# Minibinder design against a bacterial glutaredoxin domain-containing protein

Target sequence: MTQPKQYIIYSTPTCGYCRLLKDWLTEQGVAFENVDVAMDPKRGQEMIQKTGQMGVPVSLITLADNREEIILGFDQRRIAALLGLPR

Starting binder: SSNHKSEEEILQMMRNFFKTFIEKNGKKIKEMGIADDTEKVVKEIEKEKSAKKAVKHFKRFVKAIRKKAPPNWVHFLGRIAKGFEREANQ

Modelled complex:
């Protein structure tokens, strides 16, 4: 497993896939910051600015080499590949 | 006093939000048929001096697009409007 320098999840409290993603990352031992885009409208604007997306979850991952990766939805296979998590 | 946003800051945040919304979603806004709704709310908020009144314009916009935009758009925009309402009511 390659730990990211930063893992931000943009979410809302009522988002089921957001909960599934957070539960899975917790199981894998991956630290993340949860950002409730409804509680902080500036962080909601930030999400749109970076992705153009109007839905959650969105993962903003800063890798160990400082590359920034943005993953839309609960794309478990893509995240696992980026972080070297089990198949 | 130290963590509260001024009324003008809240208004500018709403204007910036809609600027970003349009810049990143312009094609989808046209395809869904909400371009006129979006132009209306932008003009209403641009000339508004009250953050609470601007929030009312935002909420009316969300209601106006409910049957035109996908449910995730309506949900997200509604939650953002409530976020600005919390800011305006501090």
């Amino acid at each position: 497993m390659t730990q990211p320098k930063q893992y931000i999840i943009y979410s809302t409290p009522t988002c089921g896939y957001c909960r599934l993603l957070k539960d899975w990352l917790t199981e894998q031992g991956v630290a993340f910051e949860n950002v409730d885009v409804a509680m902080d409208p500036k962080r909601g604007q930030e999400m749109i600015q970076k992705t153009g997306q109007m839905g959650v979850p969105v993962s903003l991952i800063t890798l160990a080499d400082n590359r920034e990766e943005i993953i839309l939805g609960f794309d478990q296979r893509r995240i696992a590949a980026l972080l070297g998590l089990p198949r | 006093s130290s963590n509260h946003k001024s009324e003008e800051e809240i208004l500018q945040m709403m204007r910036n939000f809609f600027k970003t919304f349009i810049e990143k979603n312009g094609k989808k806004i046209k395809e869904m048929g909400i371009a006129d709704d979006t132009e209306k709310v932008v003009k209403e908020i641009e000339k508004e001096k009250s953050a609470k009144k601007a929030v009312k314009h935002f909420k009316r916009f969300v209601k106006a697009i409910r049957k035109k935009a996908p449910p995730n758009w309506v949900h997200f925009l509604g939650r953002i409007a409530k976020g600005f309402e919390r800011e305006a009511n501090q």

All structures and binding outcomes described here were predicted by computation, and none was measured in an assay.

## Helix 4 and the start of helix 1

In step 1, L77F+G83R was predicted to be strongly deleterious. The binder's Leu77 had rested against target Met54, and its Gly83 had grazed target Ala38 and Pro41, but the variant could not be placed on the target with confidence. Both substitutions added bulk, so crowding was plausible, though neither could be blamed individually. The starting binder remained the parent sequence.

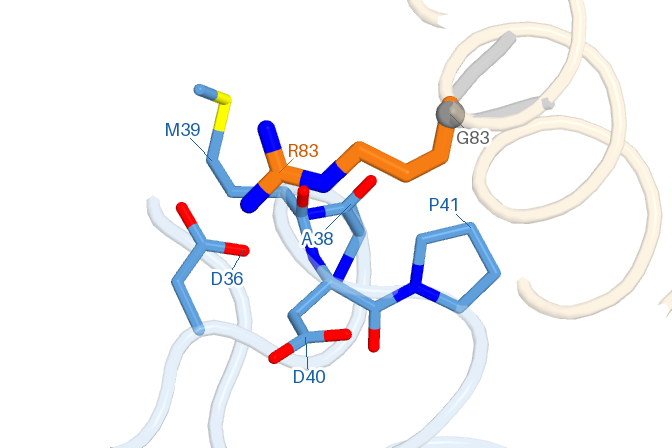
G83R, overlaid on the earlier design's pose near target Ala38, Asp40 and Pro41, with the old side chain gray, the new one orange and target residues blue. In every panel, a dashed line is a polar contact in that particular model; the text goes by what most predictions agree on, which may be fewer bonds.

Step 2, M13E+N16D, was expected to enhance affinity and became the parent sequence. Binder Met13 had only brushed target Lys42 and Gln45, whereas Glu13 packed against Lys42, where a negative charge may have been welcome. Asp16 lacked Asn16's backbone hydrogen bond to Gln45 in this model, although later models restored it. Binder Glu87 also settled against target Pro41, and Arg79 left target Ala38. The gain could not be divided between the substitutions.

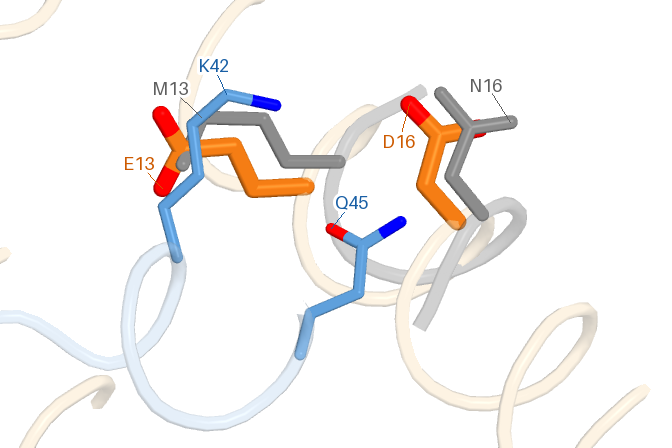
M13E+N16D beside target Lys42 and Gln45.

## Helix 2

T38V, in step 3, was predicted to be neutral and was not kept. Neither threonine nor valine at this binder position made lasting contact with the target, which probably explained why exchanging a hydroxyl for a methyl mattered little.

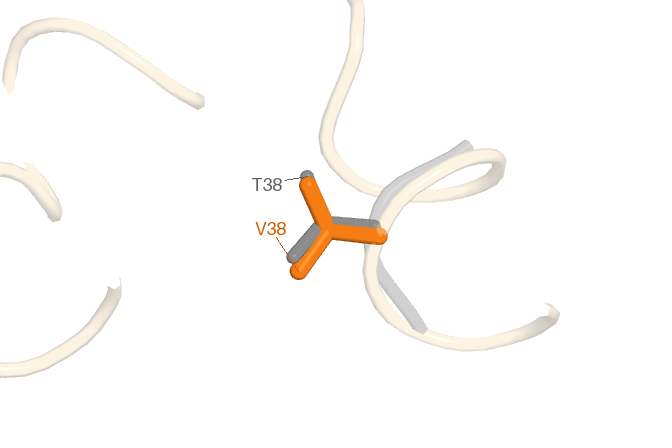
T38V, with no target residue near enough to draw.

## Helix 4 at target Pro41 and Thr12

With F84A in step 4, predicted affinity was lower. Binder Ala84 still touched target Pro41, as the phenyl ring had, but offered much less surface. The surrounding contacts shifted too: binder Ile80 lost target Val37, Glu87 lost Pro41, and Glu13 moved near the like-charged target Asp40. Alanine may have been too small to support this patch, and Phe84 stayed.

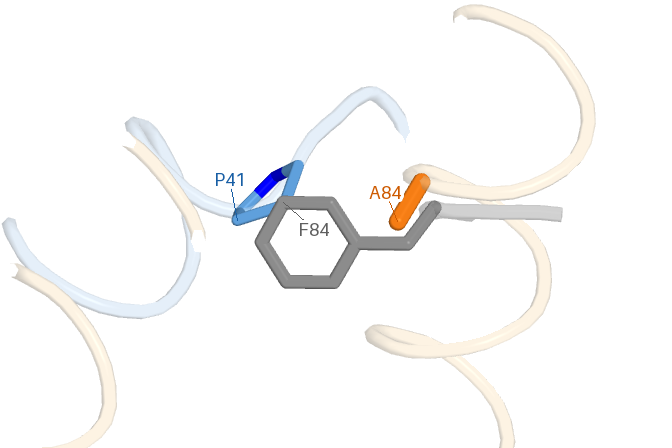
F84A next to target Pro41.

Step 5 introduced R79E, which was superior by the score and was carried forward. Both arginine and glutamate packed against target Thr12, but with Glu79 present, binder His75 gained a hydrogen bond to that threonine. Glutamate may have helped position the histidine, about one helical turn away.

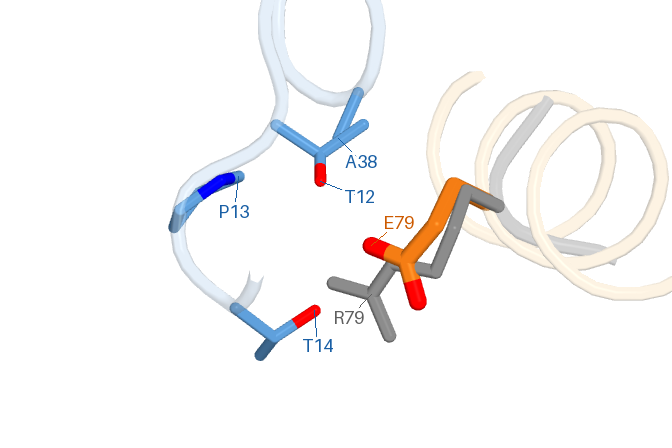
R79E near target Thr12, Pro13, Thr14 and Ala38.

For E79D, in step 6, the predicted effect was negative. Binder Asp79 kept the charge and the packing on target Thr12, but His75 lost its hydrogen bond, and new contact between binder Phe76 and target Gly55 did not compensate. Glutamate's extra methylene therefore seemed to matter, and Glu79 was retained.

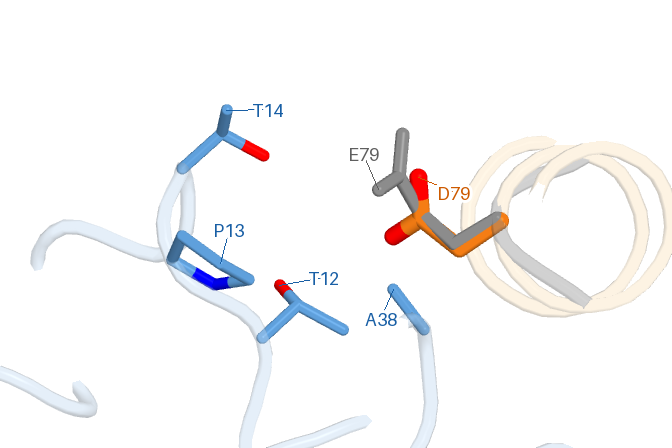
E79D near target Thr12, Pro13, Thr14 and Ala38.

## Around target Gln45 and Met54

T20M+W73M was expected to reduce affinity in step 7 and was dropped. Binder Met20 preserved the packing on target Gln45, Ile48 and Gln49, but had no hydroxyl to continue Thr20's hydrogen bond to Gln45. Binder Met73 still met target Met54, without tryptophan's broad ring. Binder Asp16 also lost its backbone bond to Gln45, and Leu77 and Arg86 lost target Met54 and Met39, respectively. Either substitution could have been responsible.

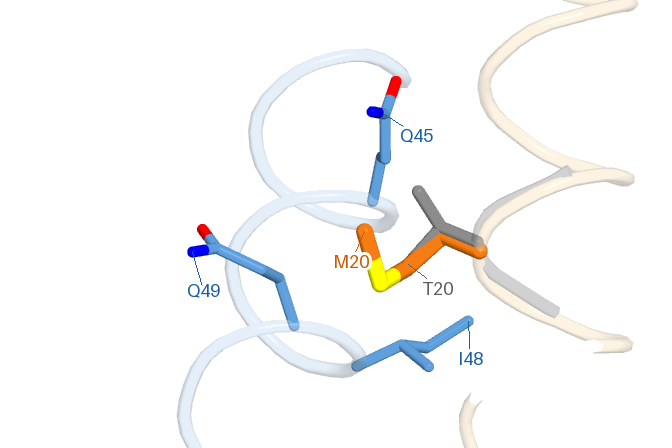
T20M against target Gln45, Ile48 and Gln49.

In step 8, F21M was predicted to be beneficial, giving a new parent sequence. Like the phenylalanine before it, binder Met21 packed on target Met54. The differences lay nearby: binder Asn25 gained a hydrogen bond to the backbone of target Gly52, and Phe76 reached target Gly55. A flexible, still hydrophobic side chain may have let the binder sit closer to this loop.

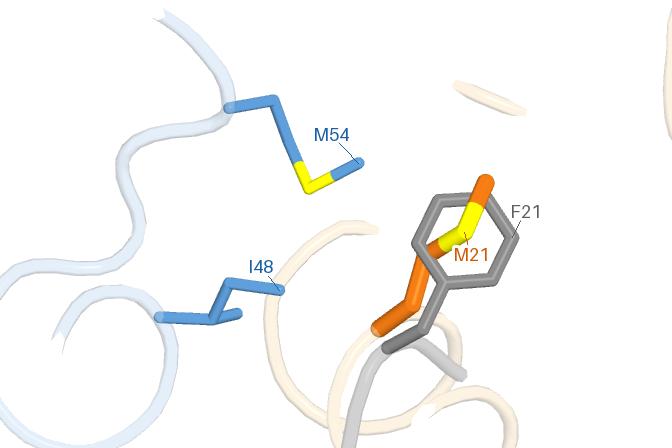
F21M beside target Ile48 and Met54.

## The center and ends of helix 4

Predicted affinity was essentially unchanged by R86D in step 9, and the parent sequence stood. Binder Arg86 had hydrogen-bonded to the backbone of target Ala38 and lain against Met39, while the short aspartate held neither contact. These peripheral interactions apparently contributed little.

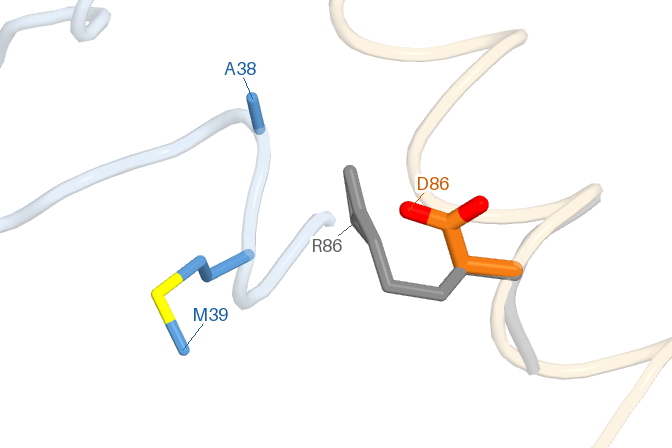
R86D near target Ala38 and Met39.

F76M, in step 10, was inferior by the score and was discarded. Binder Phe76 had spanned target Val37, Gly44, Met47, Ile48, Met54 and Gly55. Methionine no longer reached Val37 or Gly44, suggesting that this largely hydrophobic hollow needed the ring's breadth. The exchange that had helped at position 21 did not suit this site.

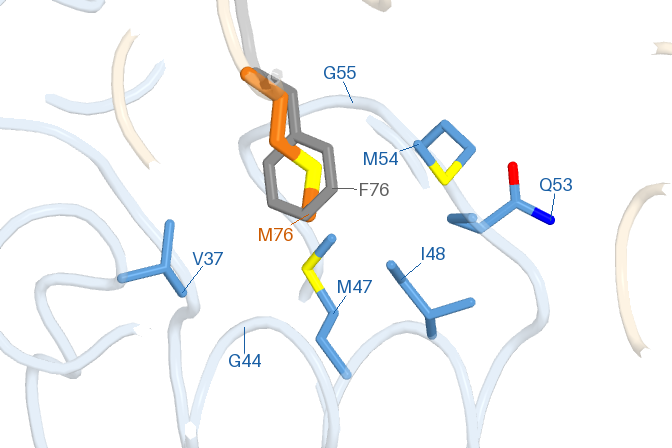
F76M among target Val37, Gly44, Met47, Ile48, Met54 and Gly55.

Step 11, N72T+E87I, had a neutral predicted effect and was not adopted. Binder Asn72 had packed on target Gly55, whereas Thr72 only skimmed Met54 and Gly55. Binder Ile87 stayed against target Pro41 and removed the negative charge near Asp40. Either both changes were minor, or relief of repulsion offset looser packing.

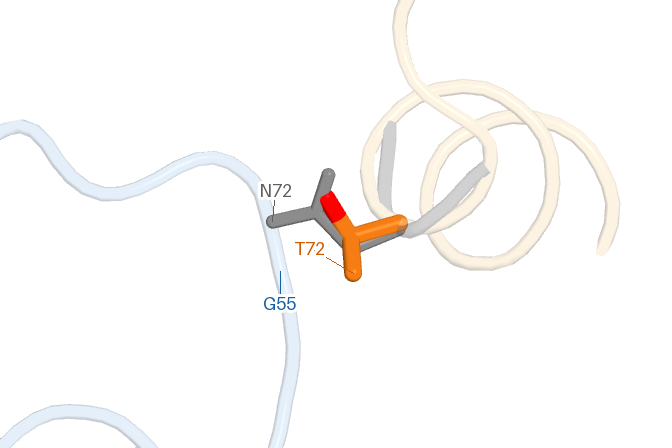
N72T next to target Gly55.

## Target Gln45, Pro41 and positions off the interface

D16L+F84W was predicted to be neutral in step 12, leaving the parent sequence in place. Binder Leu16 packed on target Gln45 in place of Asp16's backbone hydrogen bond, and Trp84 covered target Pro41 as phenylalanine had. Binder Phe17 gained target Gly44 while Thr20 lost its packing on Gln45, so contacts seemed to be traded without net benefit.

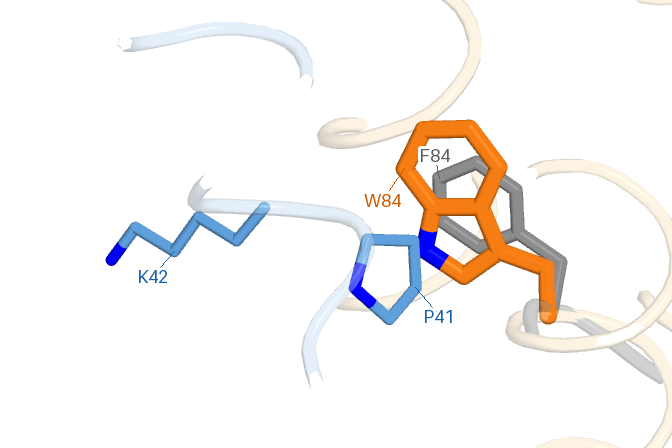
F84W beside target Pro41 and Lys42.

In step 13, K63A+V74I was expected to leave affinity about the same and was set aside. Binder positions 63, in helix 3, and 74, in helix 4, had no persistent target contact before or after, consistent with the lack of effect.

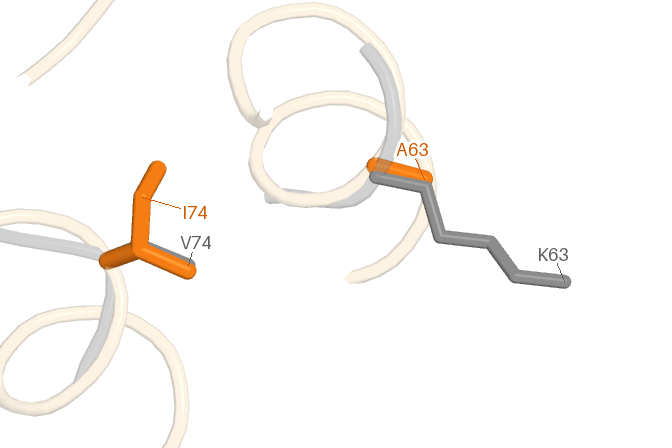
K63A+V74I, with no target residue within drawing range.

## Target Thr12 and the Pro41–Ile48 helix

Predicted affinity was lower for D16N+E79D in step 14, so neither substitution was kept. Binder Asn16 made only glancing contact with target Gln45, without Asp16's backbone bond. Binder Asp79 formed its own hydrogen bond to target Thr12 and packed on Ala38, yet His75 again lost its bond to Thr12. This echoed step 6 and suggested that the histidine's bond was the more useful, although Asn16 may have contributed.

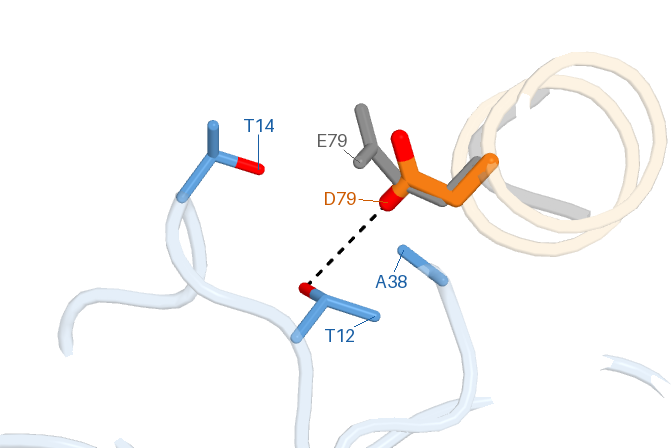
E79D near target Thr12, Thr14 and Ala38.

F84Q, in step 15, scored about level with the parent sequence and was not carried forward. Binder Gln84 maintained the packing on target Pro41, and Glu87 no longer sat close to target Asp40. Alongside the alanine and tryptophan variants, this implied that position 84 needed enough size more than it needed an aromatic ring.

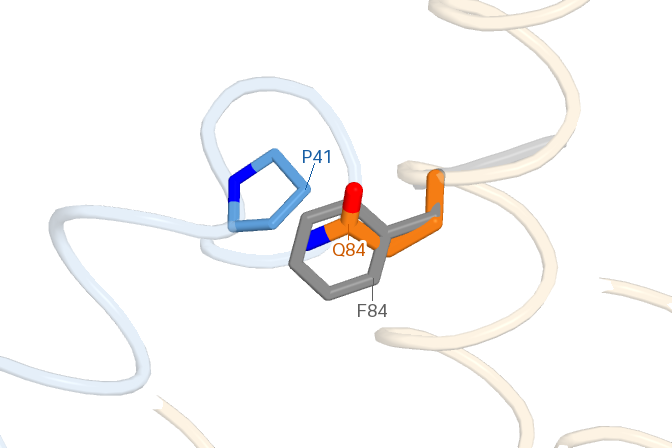
F84Q against target Pro41.

For step 16, F17L+E87V, the predicted effect was neutral, and the parent sequence was retained. Binder Leu17 kept Phe17's contact with target Gln45 but not Ile48. Binder Val87 gave up both the packing on target Pro41 and the unfavorable closeness to Asp40. The losses may have been small, or balanced by removal of the charge.

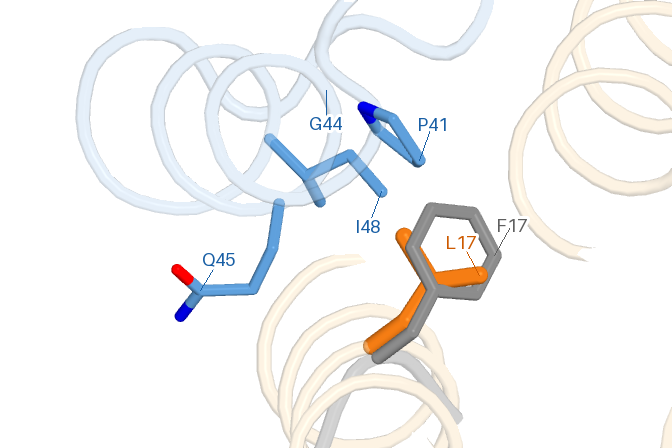
F17L near target Pro41, Gly44, Gln45 and Ile48.

## The resulting complex

The best design was the step 8 sequence, carrying M13E+N16D+F21M+R79E. It was far superior to the starting binder by the score, and its interface was predicted with confidence.

Final binder: SSNHKSEEEILQEMRDFFKTMIEKNGKKIKEMGIADDTEKVVKEIEKEKSAKKAVKHFKRFVKAIRKKAPPNWVHFLGEIAKGFEREANQ

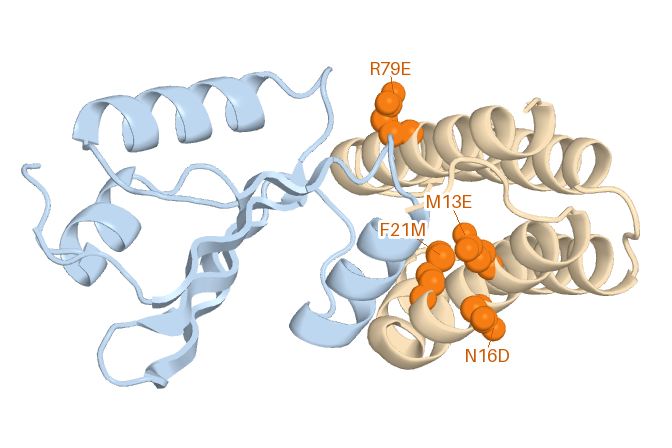
The whole final complex, with the target pale blue, the binder pale orange and side chains that differ from the start as orange spheres.

## What the target wants from a binder

The predictions favored a hydrophobic center built from helices 1 and 4. Binder position 76 did best with a broad phenylalanine reaching from target Val37 to Met54, and position 21 with a flexible methionine, joined around Met54 by Trp73 and Leu77. Against target Pro41, position 84 accepted phenylalanine or glutamine, and tryptophan in a paired substitution.

At the polar rim, they favored Glu79 with His75 bonded to target Thr12, and the acidic pair Glu13 and Asp16 near target Lys42 and Gln45. The best model also had hydrogen bonds from binder Thr20 to Gln45, and from Lys24 and Asn25 to the target backbone at Gln49 and Gly52. Binder positions 38, 63, 72, 74, 86 and 87 appeared tolerant of the changes tried.

The predictions argued against methionine at 76, alanine at 84, aspartate or arginine at 79, the combination T20M+W73M and, most strongly, the added bulk of L77F+G83R.